The target was thiamine-phosphate synthase from Acidobacteriota.

Target sequence: MKNFVSFNKSQIYLITDGTTTAEDFAEKKLQILKLIKAAVEAKISLIQIREKRLAARLVFEIVSEAANFTRRTDTKILVNDRADIALAANADGVHLTRTSLSAAIIRRSFPRDFIVGVSAHTIEKAEIAKRHGANFVTFSPIFSSPGKGDSQGVEKLKELCKRLKPFPVVALGGIDETNFAEVLAAGASGFAAIRFLNKEKNLSSTLSIFCKSIED

Starting minibinder: MSKEEREILEEKLKKLAEKIKAKAPSEEIDEIKKELRDPIDSLDPKDMEEIFEIMGKYKKVIRMSP

Co-folded model of the target and the binder:
């Protein structure tokens, strides 16, 4: 059984930026697929397709094409919220949010190897997600971002990572090239990025910076 | 979920599973996946537990897709 939670040194969790609309779908689908191909070449282990503005049938289309491409690689595709879309499109799993059904429900009905990630904004919710059978949690926001509420901070991240070890915790929120090392030093298994990694023209060079720093 | 919604979803999933099991060409499997777009789009979030149970019946065959 493939277990996504087996990290090599660090895990970059690429999340699409959610900007696709029905009007620009044909163009943006191609851009998202190009981003995914670049991510596979850069050996990113995990991608979430998170396009909340799109109707389910359009999300299904993007996910089906992405999964057909990545299935023969080590890169895993997760779908935001909709485990039904993920299964029908033969993606690797689902990422559950505050308003999603619980991980326990997914585990009852879906394949044993189905990857389940859960967004957690408190240590208590992260512990619940682990008990309910999630494969990992994201813990957010670590750092402040414009328009976001209070941050958790690195000390809370460190506490969570220690409590849940060896269960994977992926840090999210305000993470960039200036602070990602601090997040990994806190014990996170990796970090998630939405905005700065979704620029396909700069993806390879950006990932090279992160990969060199992690190796050292 | 309505009886009609359930029957349409199950019909398309069964068709997809049969083509995958028969190792149909990827083009045929892709066309059947396109037929799932409208049934999936009509699904109501409040029915998701029932939908997950229906989808779970086909989980092994769908994973067989190349």

All structures and outcomes here reflect how a prediction model saw the interface, and none was measured in a lab.

The first variant put L36H into helix 2 of the starting design, the initial reference, and the swap severely impaired predicted binding. Leucine had rested against the target's F60, whereas the histidine variant could not be placed reliably. A polar ring was probably a poor substitute for an aliphatic side chain beside phenylalanine.

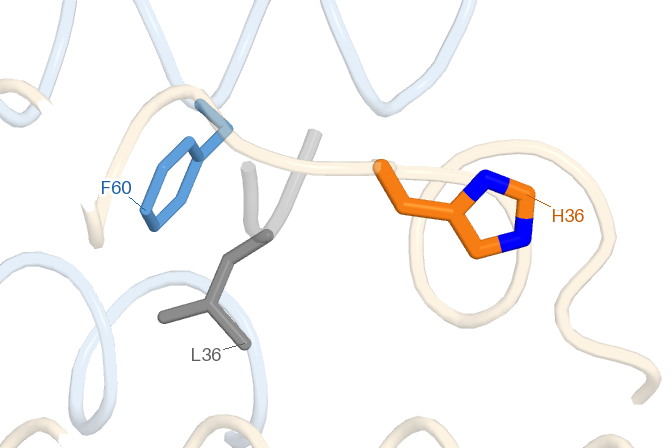
L36H overlaid on the earlier pose near target F60, with the old side chain gray, the new one orange and target residues blue. Throughout, dashed lines are the polar contacts of just the one model drawn; the text follows the consensus of the predictions, so the two can differ.

In the prediction, I62V in helix 3 made binding weaker. Isoleucine had touched the target's N90, and with valine the binder's position became uncertain. The shorter side chain may have lacked the reach, though there were no dependable new contacts to confirm this.

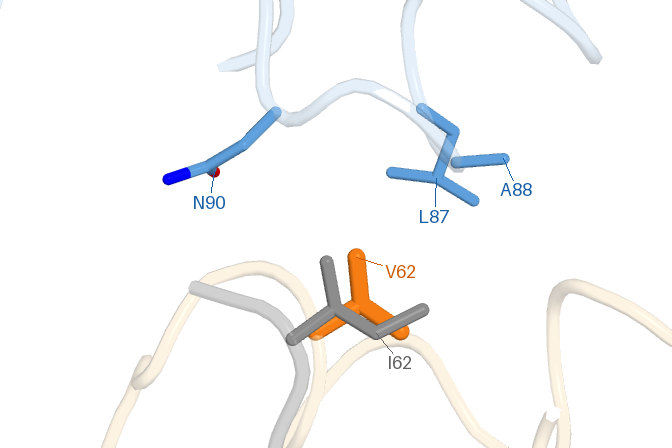
I62V with target residues L87, A88 and N90.

When R37D was introduced into helix 2, the computed verdict for binding was a large impairment. Arginine had lain against the target's F60 and formed a salt bridge with its E61, while aspartate gave no trustworthy pose. A short, negative side chain plausibly suited neither the aromatic ring nor the nearby acid.

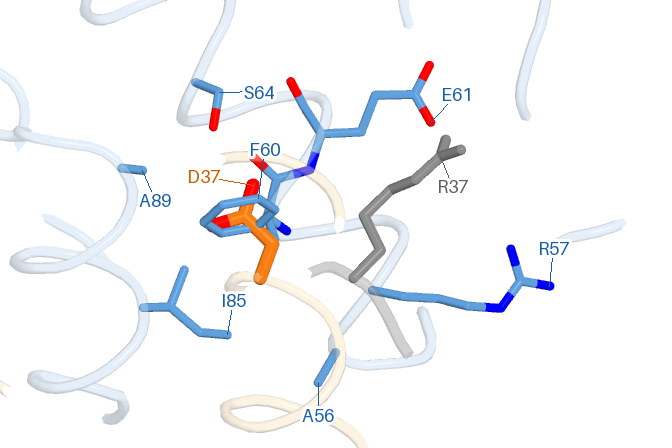
R37D overlaid on the earlier pose, with target residues including R57, F60, E61 and I85.

With F52Y in helix 3, the binder ranked far above the reference in predicted binding. Phenylalanine had sat among the target's A83, D84, L101, I105, I106 and F110. Tyrosine kept these contacts except I105 and added hydrogen bonds to the target backbone at D81 and A83. Its hydroxyl probably anchored the ring to the polar edge of a largely hydrophobic pocket. This variant became the reference.

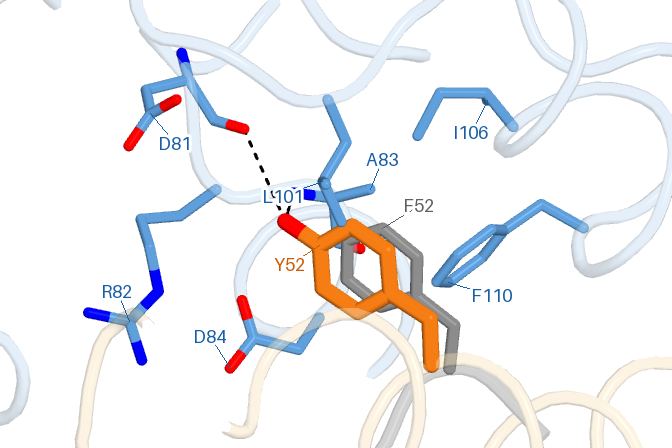
F52Y among target residues including D81, A83, D84, L101 and F110.

The M48Q variant was predicted to gain affinity. In helix 3, methionine had touched the target's R82 and L101, and glutamine retained only L101. Elsewhere, binder D30 gained a salt bridge to target R71, while binder E49 lost one to target R108. An amide may have been more comfortable near the charged R82, but the contacts offered no clear explanation. M48Q was carried forward with F52Y.

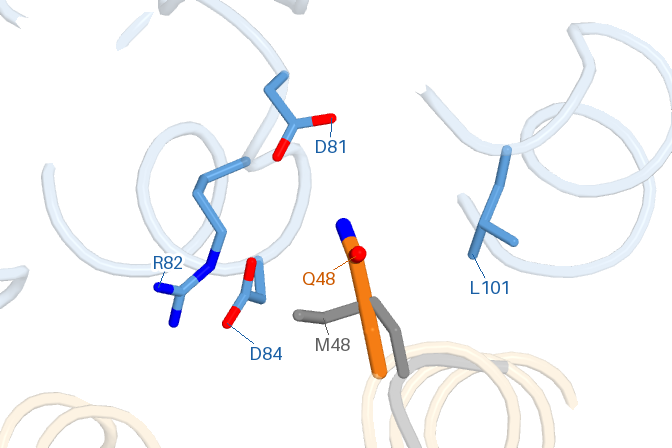
M48Q with target residues D81, R82, D84 and L101.

Swapped into this reference, Q48P greatly impaired modelled binding. Proline kept the contact with target L101 and added I105, but the binder shifted and the salt bridge between its D30 and target R71 broke. Proline lacks a backbone amide hydrogen and may have distorted the early part of helix 3, outweighing the added contacts. Q48 stayed.

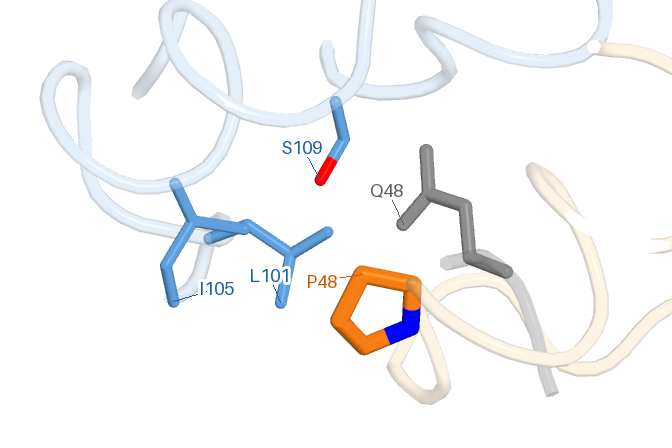
Q48P with target L101, I105 and S109, the old binder overlaid on the new pose.

As modelled, R37L made binding much stronger. In the reference, the binder's arginine had lain against target F60 and close to the like charge of target R57. Leucine nestled among the target's F60, D84, I85 and A88, and its backbone hydrogen-bonded to target R82. The pose shifted too, bringing binder D30 and K33 onto F60 and binder E31 into a salt bridge with R57. Relieving repulsion and filling a mostly hydrophobic patch probably both helped. The reference became R37L/M48Q/F52Y.

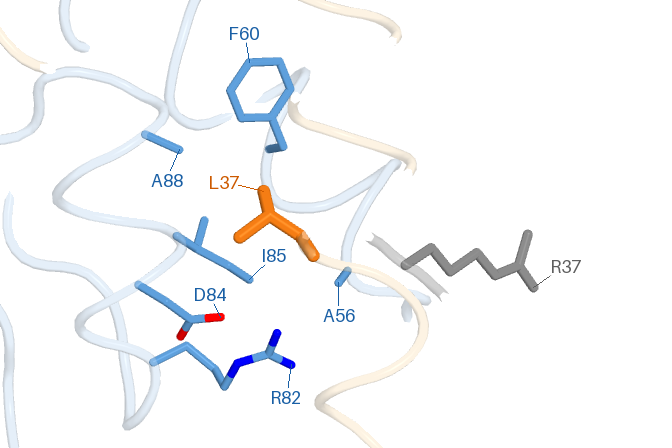
R37L with target residues including F60, D84, I85 and A88, the old binder overlaid on the new pose.

For P45E, early in helix 3, the predicted verdict was essentially no change in binding. Proline had only grazed the target's L101. Glutamate made fuller contact with it, and binder E53 gained a salt bridge to target R108. These additions apparently counted for little, and P45 was retained.

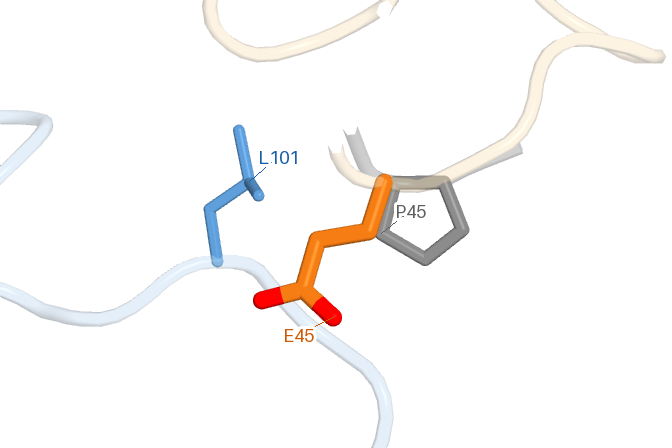
P45E beside target L101.

With K33L in helix 2, the binder ranked alongside the reference in expected affinity. Both side chains lay against the target's F60 and A88, but only lysine hydrogen-bonded to the A88 backbone. Leucine's hydrophobic surface may have compensated for the missing bond. The swap was not kept.

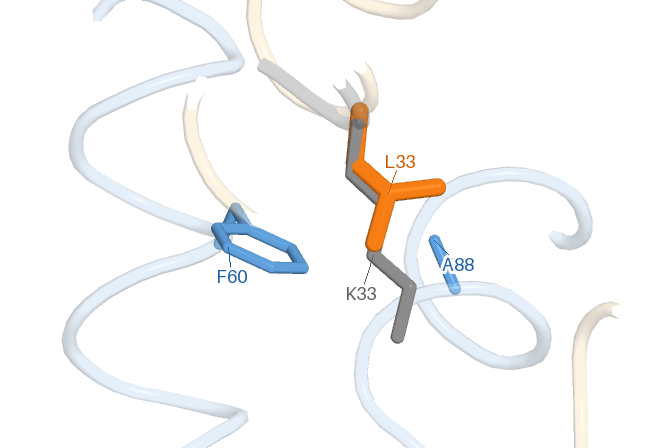
K33L with target F60 and A88.

The K33Y variant was predicted to keep roughly the reference's affinity. Tyrosine also covered the target's F60 and A88 without lysine's hydrogen bond. The position seemed to need mainly some nonpolar surface, which lysine's long stem already supplied, and K33 remained.

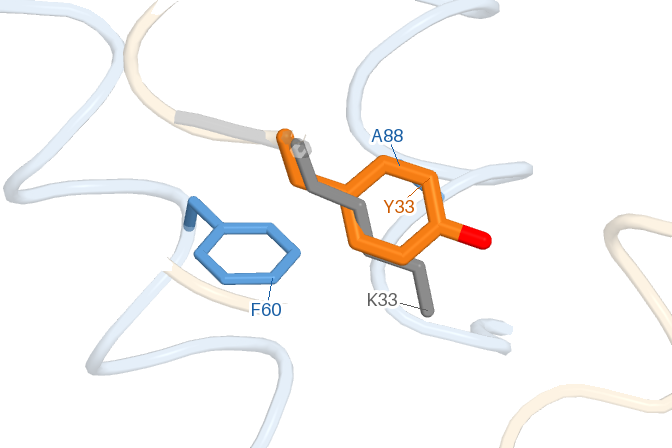
K33Y with target F60 and A88.

Placed in helix 3 of the reference, K59F did not appreciably alter computed binding. Lysine had stretched across the target's L87, F110 and P111, whereas phenylalanine met only L87 and P111. An aromatic ring seemed to offer this surface no more than a flexible chain did, and it was not adopted.

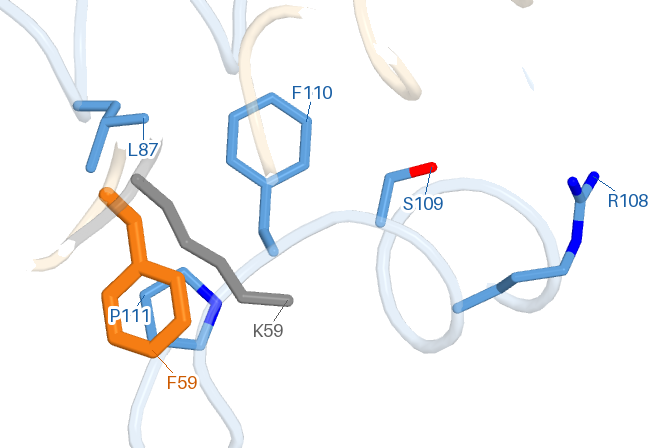
K59F with target residues including L87, F110 and P111.

On the prediction, R63K left binding about the same. Near the end of helix 3, lysine preserved arginine's salt bridge to target D113 and its contact with P111, losing only the one with L87. The positive charge may have mattered more than the group carrying it. The reference kept R63.

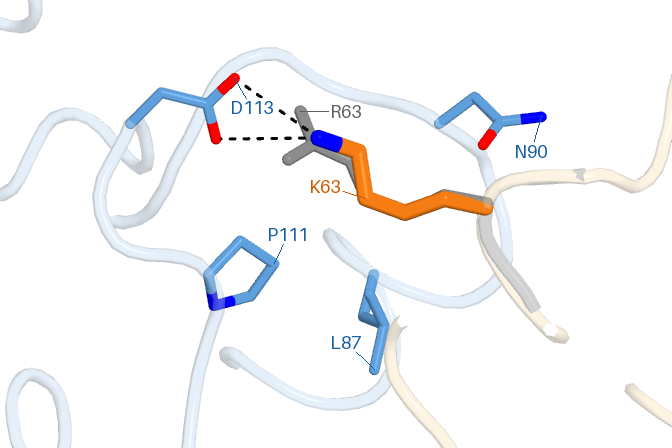
R63K with target L87, N90, P111 and D113.

When L37D was introduced, the modelled verdict for binding was impairment. Aspartate kept the backbone hydrogen bond to target R82 and still touched the target's D84 and I85, but it lost F60 and A88 and set a negative charge beside D84. Lost hydrophobic contact and repulsion were the likely costs, in keeping with the earlier result for aspartate here. Leucine was retained.

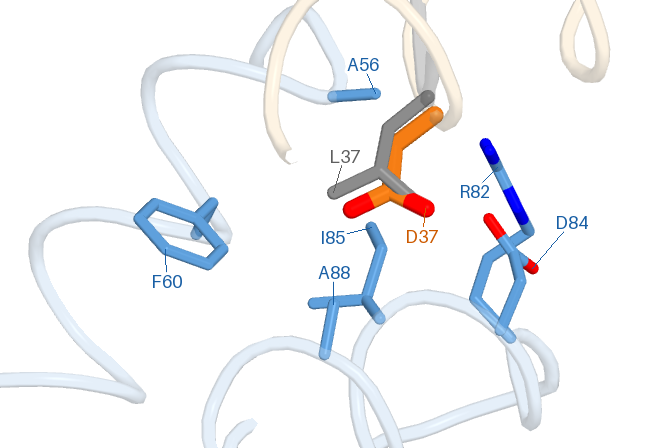
L37D with target residues including F60, R82, D84 and I85.

With E35D in helix 2, the binder stood level with the reference in predicted binding. Glutamate had hardly reached the target's R57, while aspartate formed a salt bridge with it. That arginine was already paired with binder E31 and D38, so another acid perhaps had little to add. The swap was dropped.

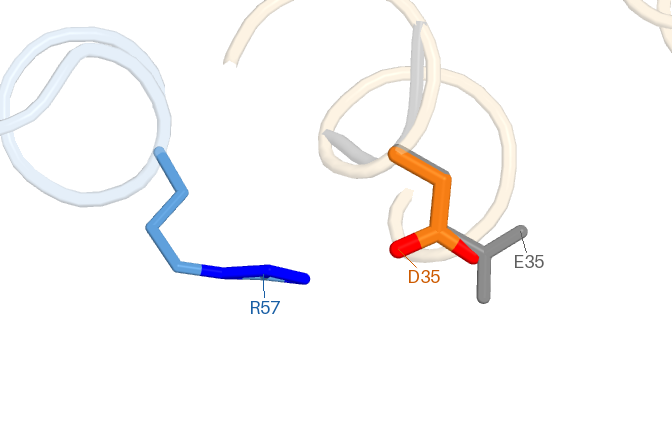
E35D beside target R57.

The I40T variant was expected to hold about the same affinity as the reference. In helix 2, threonine replaced isoleucine's packing against target R82 with a hydrogen bond. Meanwhile, binder L37 lost its hydrogen bond to R82 and its contact with target A88, and binder D38 lost its bond to the backbone of target R57. Gains and losses may have cancelled, and I40 stayed.

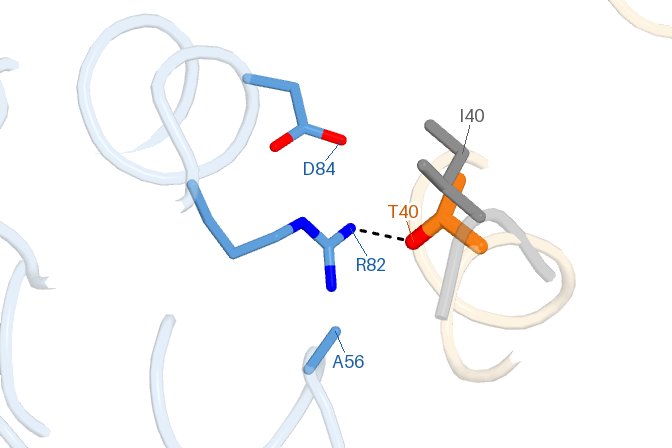
I40T with target A56, R82 and D84.

Swapped into helix 3, E53L left computed binding much as it was. Glutamate and leucine each only brushed the target's S109, so the position probably lay too far out for the difference to matter. The swap was not carried forward.

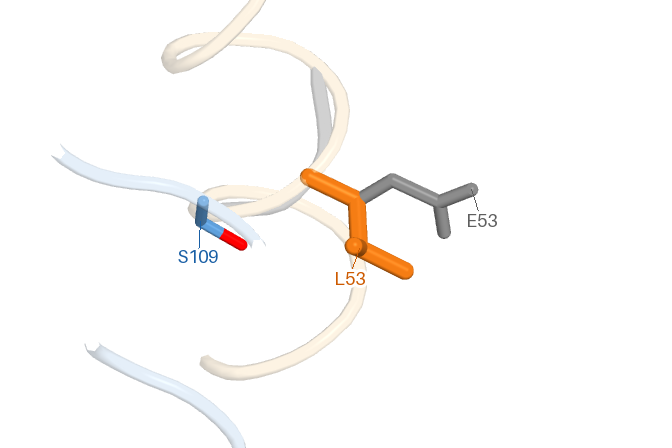
E53L beside target S109.

The best design overall was R37L/M48Q/F52Y, which had a confidently modelled interface and ranked far above the start in predicted binding.

Final sequence: MSKEEREILEEKLKKLAEKIKAKAPSEEIDEIKKELLDPIDSLDPKDQEEIYEIMGKYKKVIRMSP

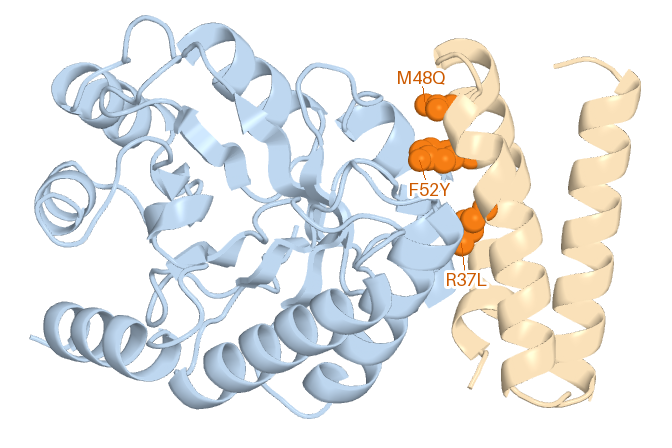
The whole final complex, with the target pale blue, the binder pale orange and the side chains that differ from the start as orange spheres.

The predictions favored a binder anchored at positions 37 and 52. Leucine at 37 suited the target's patch of F60, I85 and A88, and tyrosine at 52 filled the pocket lined by L101, I106 and F110 while hydrogen-bonding to the target backbone. Glutamine was the preferred residue of those tried at binder position 48, although it made no clear contact in the final pose.

Around these anchors, the favored design matched charges, with binder E31 and D38 facing target R57, and binder K34, D41, E49 and R63 facing target E61, R82, R108 and D113, respectively. Binder positions 33, 35, 40, 45, 53, 59 and 63 tolerated the swaps tried without gaining from them. The predictions argued against aspartate or arginine at 37 and proline at 48 and, at least in the starting design, against replacing L36 with histidine or shortening I62 to valine.